Interviewer: The target is an IrrE N-terminal-like domain-containing protein from Pseudomonadota.

Target sequence: MAVIKRRLSKTNLSHLTSGGHRLAADKLLEAAKNQGIQTVPLDVERLAGSFGVKVKVVPMKDEVSGHLSLNDGQWEIAVNALHHPKRQRFTLAHELGHYVLHRWQCQKFEDTKLFRNNETNPMEAEANRYAADLLMPEPEFRNYINTVSKNINDIADYFDVSAYAVRVRAKNLGFSGHGL

Starting binder sequence: SEEWDEIREEFLRRVRRYLRRHGLEEYEREIEERAHNLEFLIKLRWFLGDDEDPEELREFLERTFGR

Here is the predicted structure of the unmutated complex.
Amino acid sequence: MAVIKRRLSKTNLSHLTSGGHRLAADKLLEAAKNQGIQTVPLDVERLAGSFGVKVKVVPMKDEVSGHLSLNDGQWEIAVNALHHPKRQRFTLAHELGHYVLHRWQCQKFEDTKLFRNNETNPMEAEANRYAADLLMPEPEFRNYINTVSKNINDIADYFDVSAYAVRVRAKNLGFSGHGL
Amino acid sequence: SEEWDEIREEFLRRVRRYLRRHGLEEYEREIEERAHNLEFLIKLRWFLGDDEDPEELREFLERTFGR
Repeated sequence: MAVIKRRLSKTNLSHLTSGGHRLAADKLLEAAKNQGIQTVPLDVERLAGSFGVKVKVVPMKDEVSGHLSLNDGQWEIAVNALHHPKRQRFTLAHELGHYVLHRWQCQKFEDTKLFRNNETNPMEAEANRYAADLLMPEPEFRNYINTVSKNINDIADYFDVSAYAVRVRAKNLGFSGHGL
Repeated sequence: SEEWDEIREEFLRRVRRYLRRHGLEEYEREIEERAHNLEFLIKLRWFLGDDEDPEELREFLERTFGR
């Protein structure tokens, strides 16, 4: 018997979703922390890479934020190159939500299936919640507001998200719209 | 390609709207002359967020075009 060194830093997280498991955002963030991935603000690109998902940045029409697709056995997320970086971060988290939560539901479409976030449906709403949970985790969001600052711009900077995203998150978590 | 031309022109319309809103329309021609360069367009996206300070774009344009 020997002490086994951990060599799980690259694609370690891919096994957490290989069985079709619906991995909750807080569990994903816990695993990311254990791998040394920054979670506040979230290093969302490194997180996507830890699942072996290829990330591409491609110019698209403005109404298209991004998509998730399976190409020759390789999952890929494309993000609109002409969107603001904070919007790109949300898009990447949103598409990662589709990867984690929805890809196994779509195995019958594996050759060219695309998830687009410009449509309203339950899967899109779920991916939006997952992205918000990843980028602005509730415990850290509440702690920052209660102990550091209630200023929307300070909160947005801390999580590296837009002021609009902070307002939406605060409303959804039950904070007043005034001052937060 | 025709698809890229449409994407680029749509983005340039966003840029022009932003410039006019913030008193930066004097740079429209100079931006148009560089609009074939994807790297340049990508740099501009940093400045077009709802939370961004328009003065940062002014400073970037002044440095870029020598004003």

Designer: All structures and binding outcomes here are computed predictions, not laboratory measurements.

Interviewer: The first trial edits the binder with F11Y/R45L. What happens?

Designer: It is predicted to bind far more weakly, so the starting design remains the template, the design being edited. In helix 1, Y11 adds hydrogen bonds to target N80 and the backbone of M60 and D62. In helix 3, however, L45 touches only target L82, losing arginine's hydrogen bonds to the A81 and H83 backbone. That loss may outweigh the gains, though neither edit is isolated.

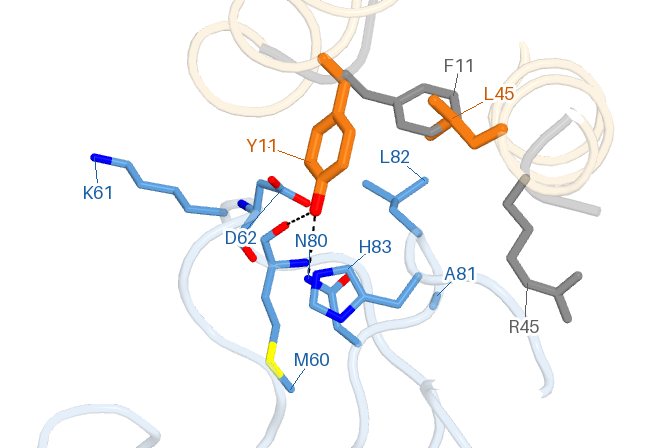
F11Y/R45L near target M60, D62 and N80 to H83, with old side chains gray, new ones orange and target residues blue. In every panel, a dashed line is a polar contact in that particular model; some don't hold up in repeat predictions, and the text doesn't count them.

Interviewer: What about E6K/R45E?

Designer: That pair is predicted to be severely damaging. Binder E6, in helix 1, has a salt bridge with target K61, and R45 bonds to the target backbone. With both charges reversed, no reliable binding arrangement emerges. Plausibly lysine repels K61, while glutamate cannot donate hydrogen bonds as arginine does.

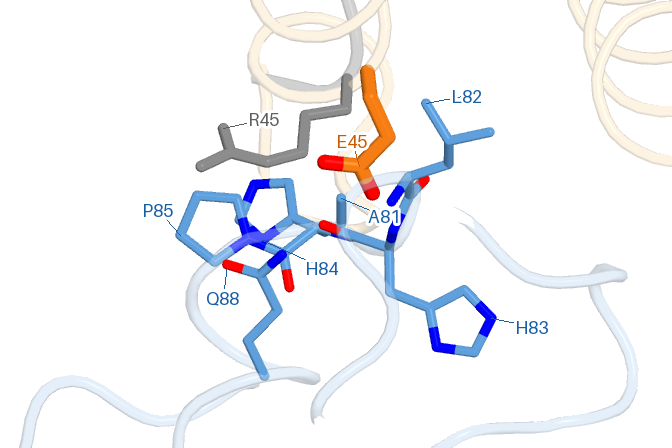
R45E overlaid on the template's pose, beside target A81 to P85 and Q88.

Interviewer: And E6F/Y27F?

Designer: This variant is predicted to bind more tightly and becomes the template. F6 trades the salt bridge for packing against target K61, whose long side chain offers some nonpolar surface. Position 27, in helix 2, has no lasting target contact before or after losing its hydroxyl. The contacts don't reveal which edit helps.

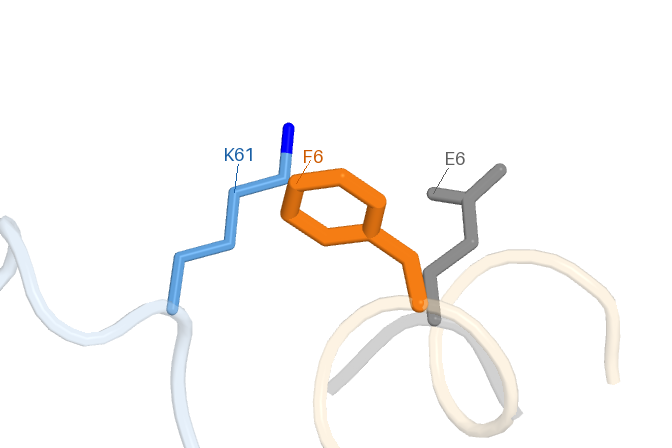
E6F beside target K61.

Interviewer: How does E10Y/D51Q fare?

Designer: It is far inferior by the score. In the template, E10 in helix 1 bonds to the backbone of target D62, and the binder's loop residue D51 to that of target A163. The variant cannot be placed with confidence, perhaps because its larger side chains disturb both attachments.

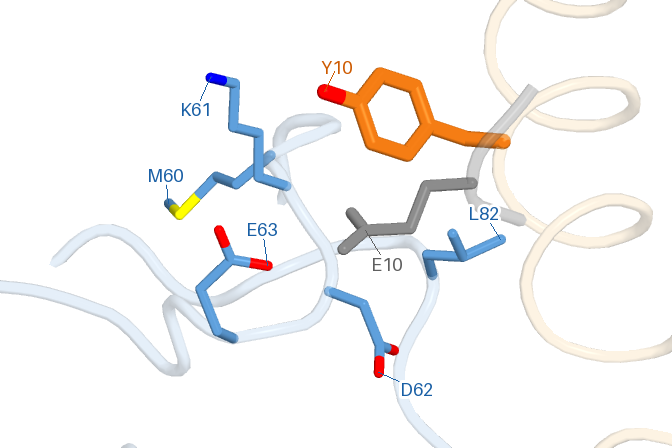
E10Y with target M60 to E63 and L82.

Interviewer: What does E10S do?

Designer: It is predicted to be advantageous and is carried forward. Serine still lies against target D62 and bonds to its backbone, but brings no negative charge near the acidic D62 and E63. That relief probably explains the gain, even though binder F6 loosens from target K61 and binder R45 loses a hydrogen bond to target Q88.

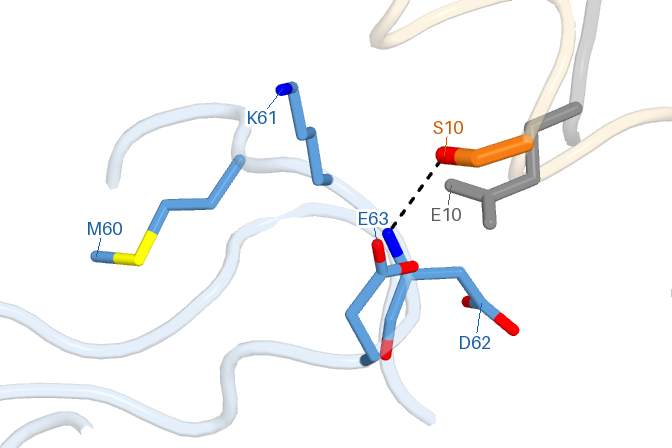
E10S beside target M60 to E63.

Interviewer: What comes of L48M, in helix 3?

Designer: The binder is predicted to bind much more weakly. L48 only grazes target H84, and methionine makes no consistent contact. Nearby, binder R45 gains contact with H84 but loses target A81 and P85, while binder R14 loses its bond to the target L82 backbone. The harm therefore looks indirect.

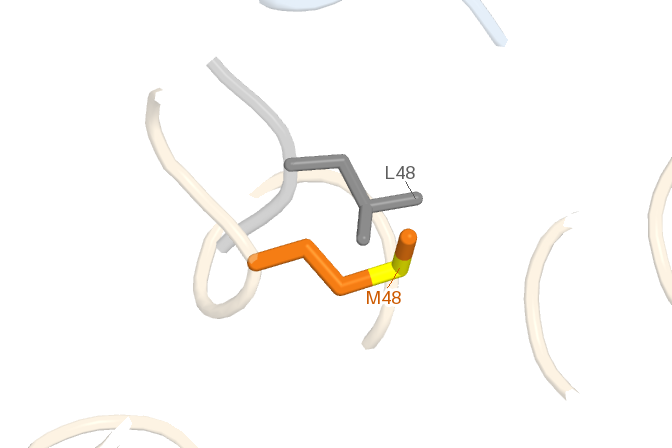
L48M, with no target residue near enough to draw.

Interviewer: And I7Y/E52Q?

Designer: By the score, it is greatly inferior. In helix 1, Y7 covers target P59, M60 and K61 as isoleucine does, but binder W4 loses P59, possibly displaced by the ring. In the binder's loop, Q52 gives up glutamate's hydrogen bond to target H84 and hardly reaches it. Either edit could be responsible.

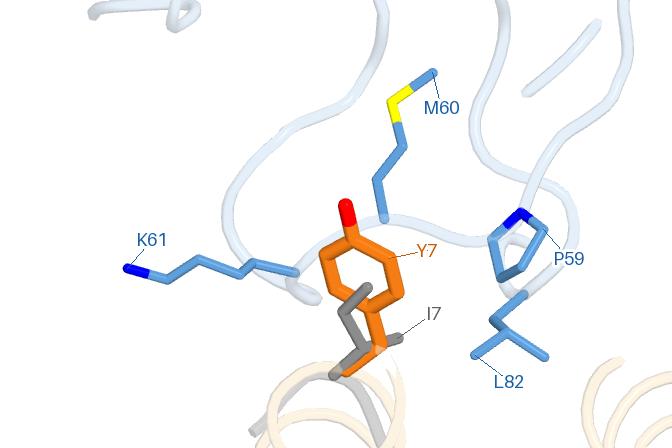
I7Y with target P59, M60, K61 and L82.

Interviewer: How about S10N/R14K, both in helix 1?

Designer: This pair is predicted to bind more weakly. N10 keeps the backbone bond to target D62, and K14 keeps the salt bridge with it. What disappears is arginine's hydrogen bond to the target L82 backbone. Its branched head can bridge two target loops, so charge alone may be insufficient, although N10 could also contribute.

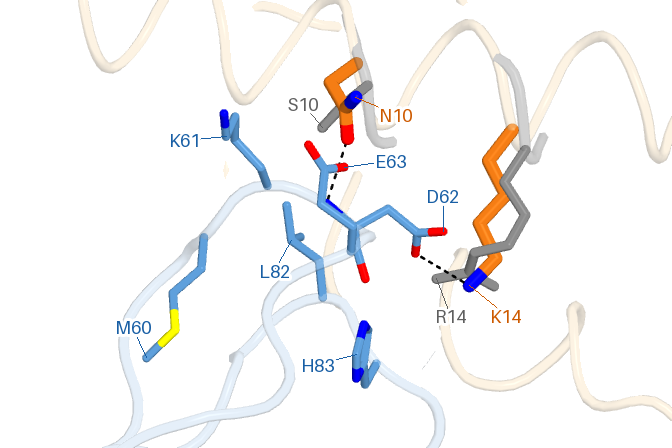
S10N/R14K with target K61, D62 and L82.

Interviewer: What happens with E52F?

Designer: It is predicted to be highly damaging. E52 rests against target H84 and hydrogen-bonds to it, whereas phenylalanine finds no stable partner. As a lone edit, it suggests that this histidine is better served by a polar group than by an aromatic ring.

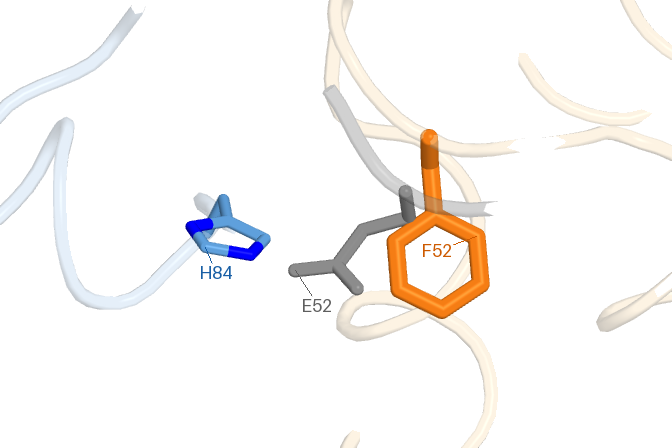
E52F beside target H84.

Interviewer: And L41N/L48Y, in helix 3?

Designer: The result is far inferior by the score. The leucines only brush target L82 and H84, respectively, yet the variant has no dependable placement. Such light contacts don't explain that; the leucines may support the binder's own fold.

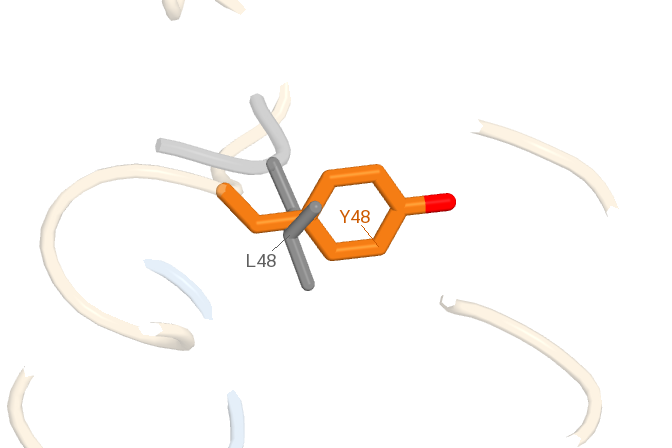
L48Y overlaid on the template's pose, with no target residue near enough to draw.

Interviewer: What does F11M/R45S give?

Designer: A design predicted to bind far more weakly. M11 loses phenylalanine's contact with target L82. S45 bonds to the L82 backbone but no longer reaches target A81, H83 or P85. The binder shifts, its W46 gaining hydrogen bonds to the target backbone while its S10 and R14 lose theirs. The larger originals may keep both helices aligned on the target.

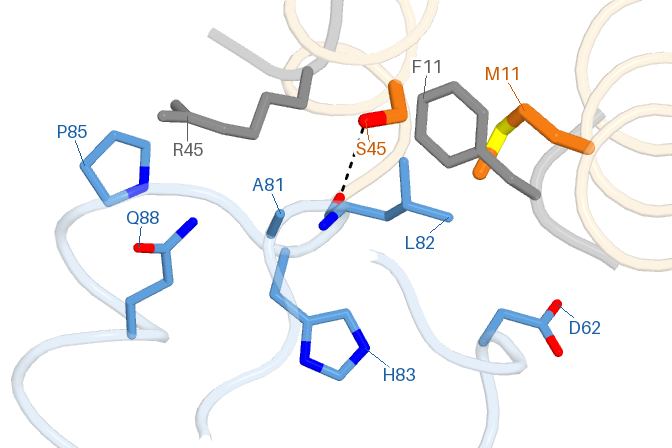
F11M/R45S with target D62, A81, L82, H83 and P85.

Interviewer: How does I7D/D51N do?

Designer: It is predicted to be very damaging. I7 loses its packing across target P59 to K61, and D51 loses its salt bridge with target K86 and its hold on S162 and A163. Neither replacement keeps a steady contact, and the binder sits differently. Charging a nonpolar contact and neutralizing a charged one could each be costly.

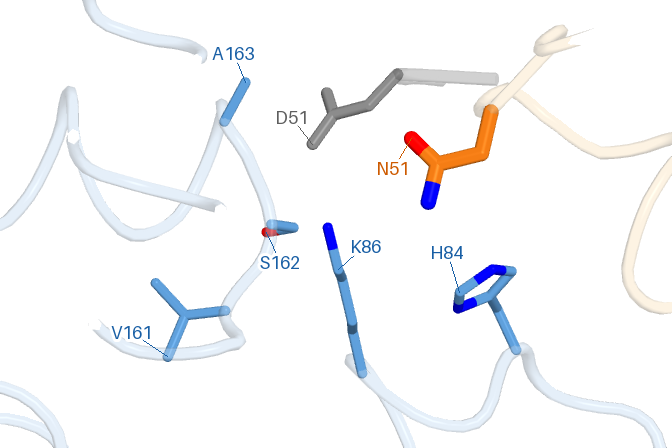
D51N with target K86, S162 and A163.

Interviewer: What about L41F alone?

Designer: It is much inferior by the score. Leucine just skims target L82, and with phenylalanine no convincing complex forms. The rigid ring may not fit there, so a light contact need not mean spare room.

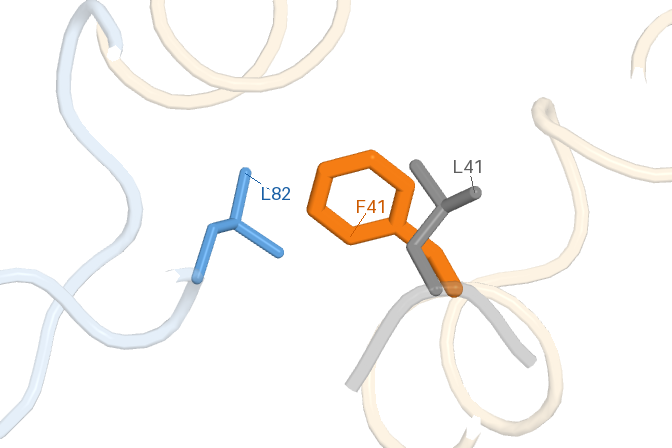
L41F overlaid on the template's pose, beside target L82.

Interviewer: And R14K/L38A?

Designer: This variant is predicted to bind much more weakly. In the template, R14 links target D62 and L82, while L38 in helix 3 leans on target P59. The variant's position is uncertain, so new contacts can't be read. Alanine may strip away nonpolar packing, compounding any cost of lysine.

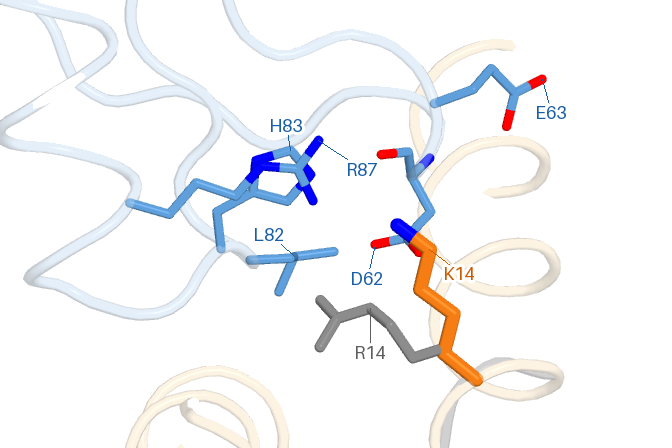
R14K overlaid on the template's pose, near target D62, E63 and L82.

Interviewer: What follows from S10P/D51E?

Designer: The pair is predicted to be strongly damaging. S10 and D51 bond to the backbone at target D62 and A163, and their replacements yield no trustworthy arrangement. Proline may distort helix 1, and glutamate, though still acidic, may be too long for its site.

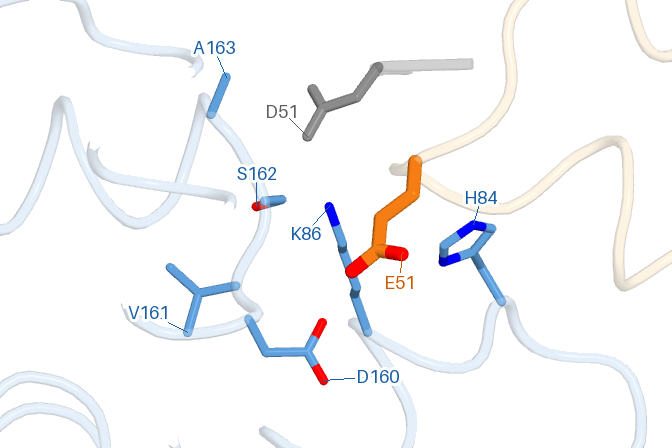
D51E overlaid on the template's pose, near target K86, S162 and A163.

Interviewer: How does F6E/I42L fare?

Designer: It is superior by the score and becomes the template. F6 has only marginal contact with target K61 by now, and restoring glutamate recovers the salt bridge along with packing. In helix 3, L42 settles against target A81, which isoleucine only grazes, perhaps because leucine branches farther from the backbone. Either or both may help.

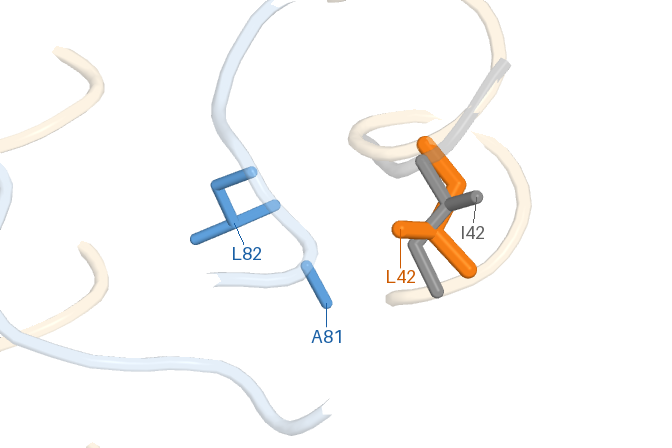
I42L beside target A81 and L82.

Interviewer: And L41F/L42V?

Designer: It is predicted to bind far more weakly. The template's leucines brush target L82 and rest on A81, but the variant has no credible placement. L41F does similar harm alone, so the shorter valine's effect is unknown.

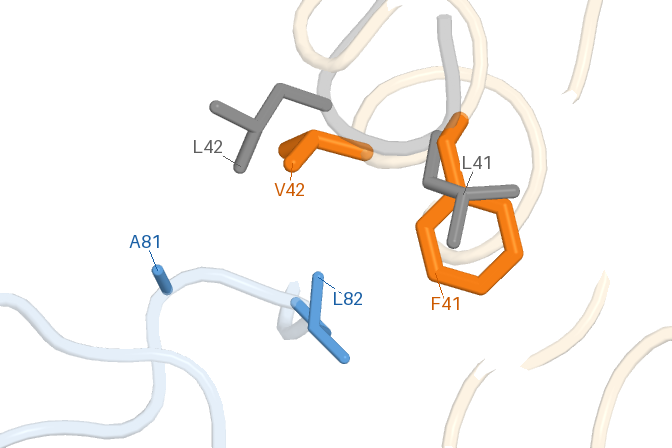
L41F/L42V overlaid on the template's pose, beside target A81 and L82.

Interviewer: What about G49N/D51N, in the binder's loop?

Designer: It is inferior by the score, so the template stays. Position 49 scarcely meets target H84 either way. N51 still touches target A163 and gains a hydrogen bond to R167, but loses S162 and the A163 backbone bond. Binder E52 also loses its bond to H84. Removing either glycine's flexibility or aspartate's charge may rearrange the loop.

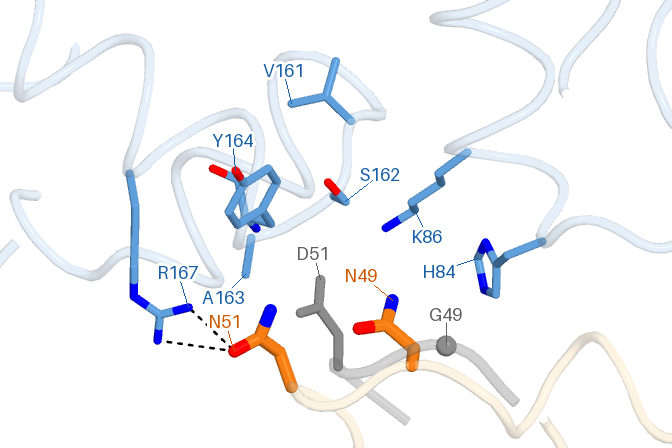
G49N/D51N with target H84, S162, A163 and R167.

Interviewer: Which design is best overall?

Designer: The one carrying Y27F/E10S/I42L, with position 6 back to glutamate. It is predicted to bind far more tightly than the start, with a confidently modelled interface.

Final sequence: SEEWDEIRESFLRRVRRYLRRHGLEEFEREIEERAHNLEFLLKLRWFLGDDEDPEELREFLERTFGR

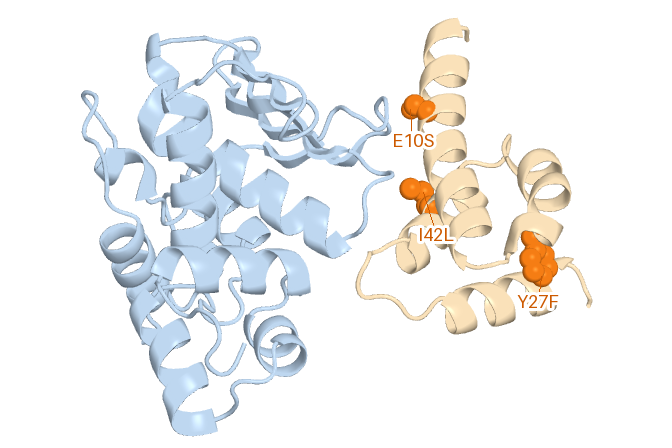
The final complex, with the target pale blue, the binder pale orange and the Y27F/E10S/I42L side chains as orange spheres.

Interviewer: What does this target want from a binder?

Designer: The predictions favor holding two target loops through packing and hydrogen bonds to their backbone. Along target P59 to E63, that means nonpolar W4, I7 and L38 around P59, and a small, neutral, polar S10 beside D62. Binder E6 pairs with target K61, though phenylalanine there also appears in an improved design. Binder R14 bridges to the second loop, target A81 to P85.

There, the favored binder puts nonpolar F11 on L82, L42 on A81 and W46 on P85, with R45 bonding to the backbone and acidic E52 to H84. The binder's short, acidic D51 adds a hold on target S162 and A163.

The predictions disfavor glutamate at binder position 10 relative to serine, phenylalanine at 41 or 52, and methionine at 48. Replacing binder I7, F11, R14, L38, R45 or D51 also looks risky, although that evidence comes only from paired edits.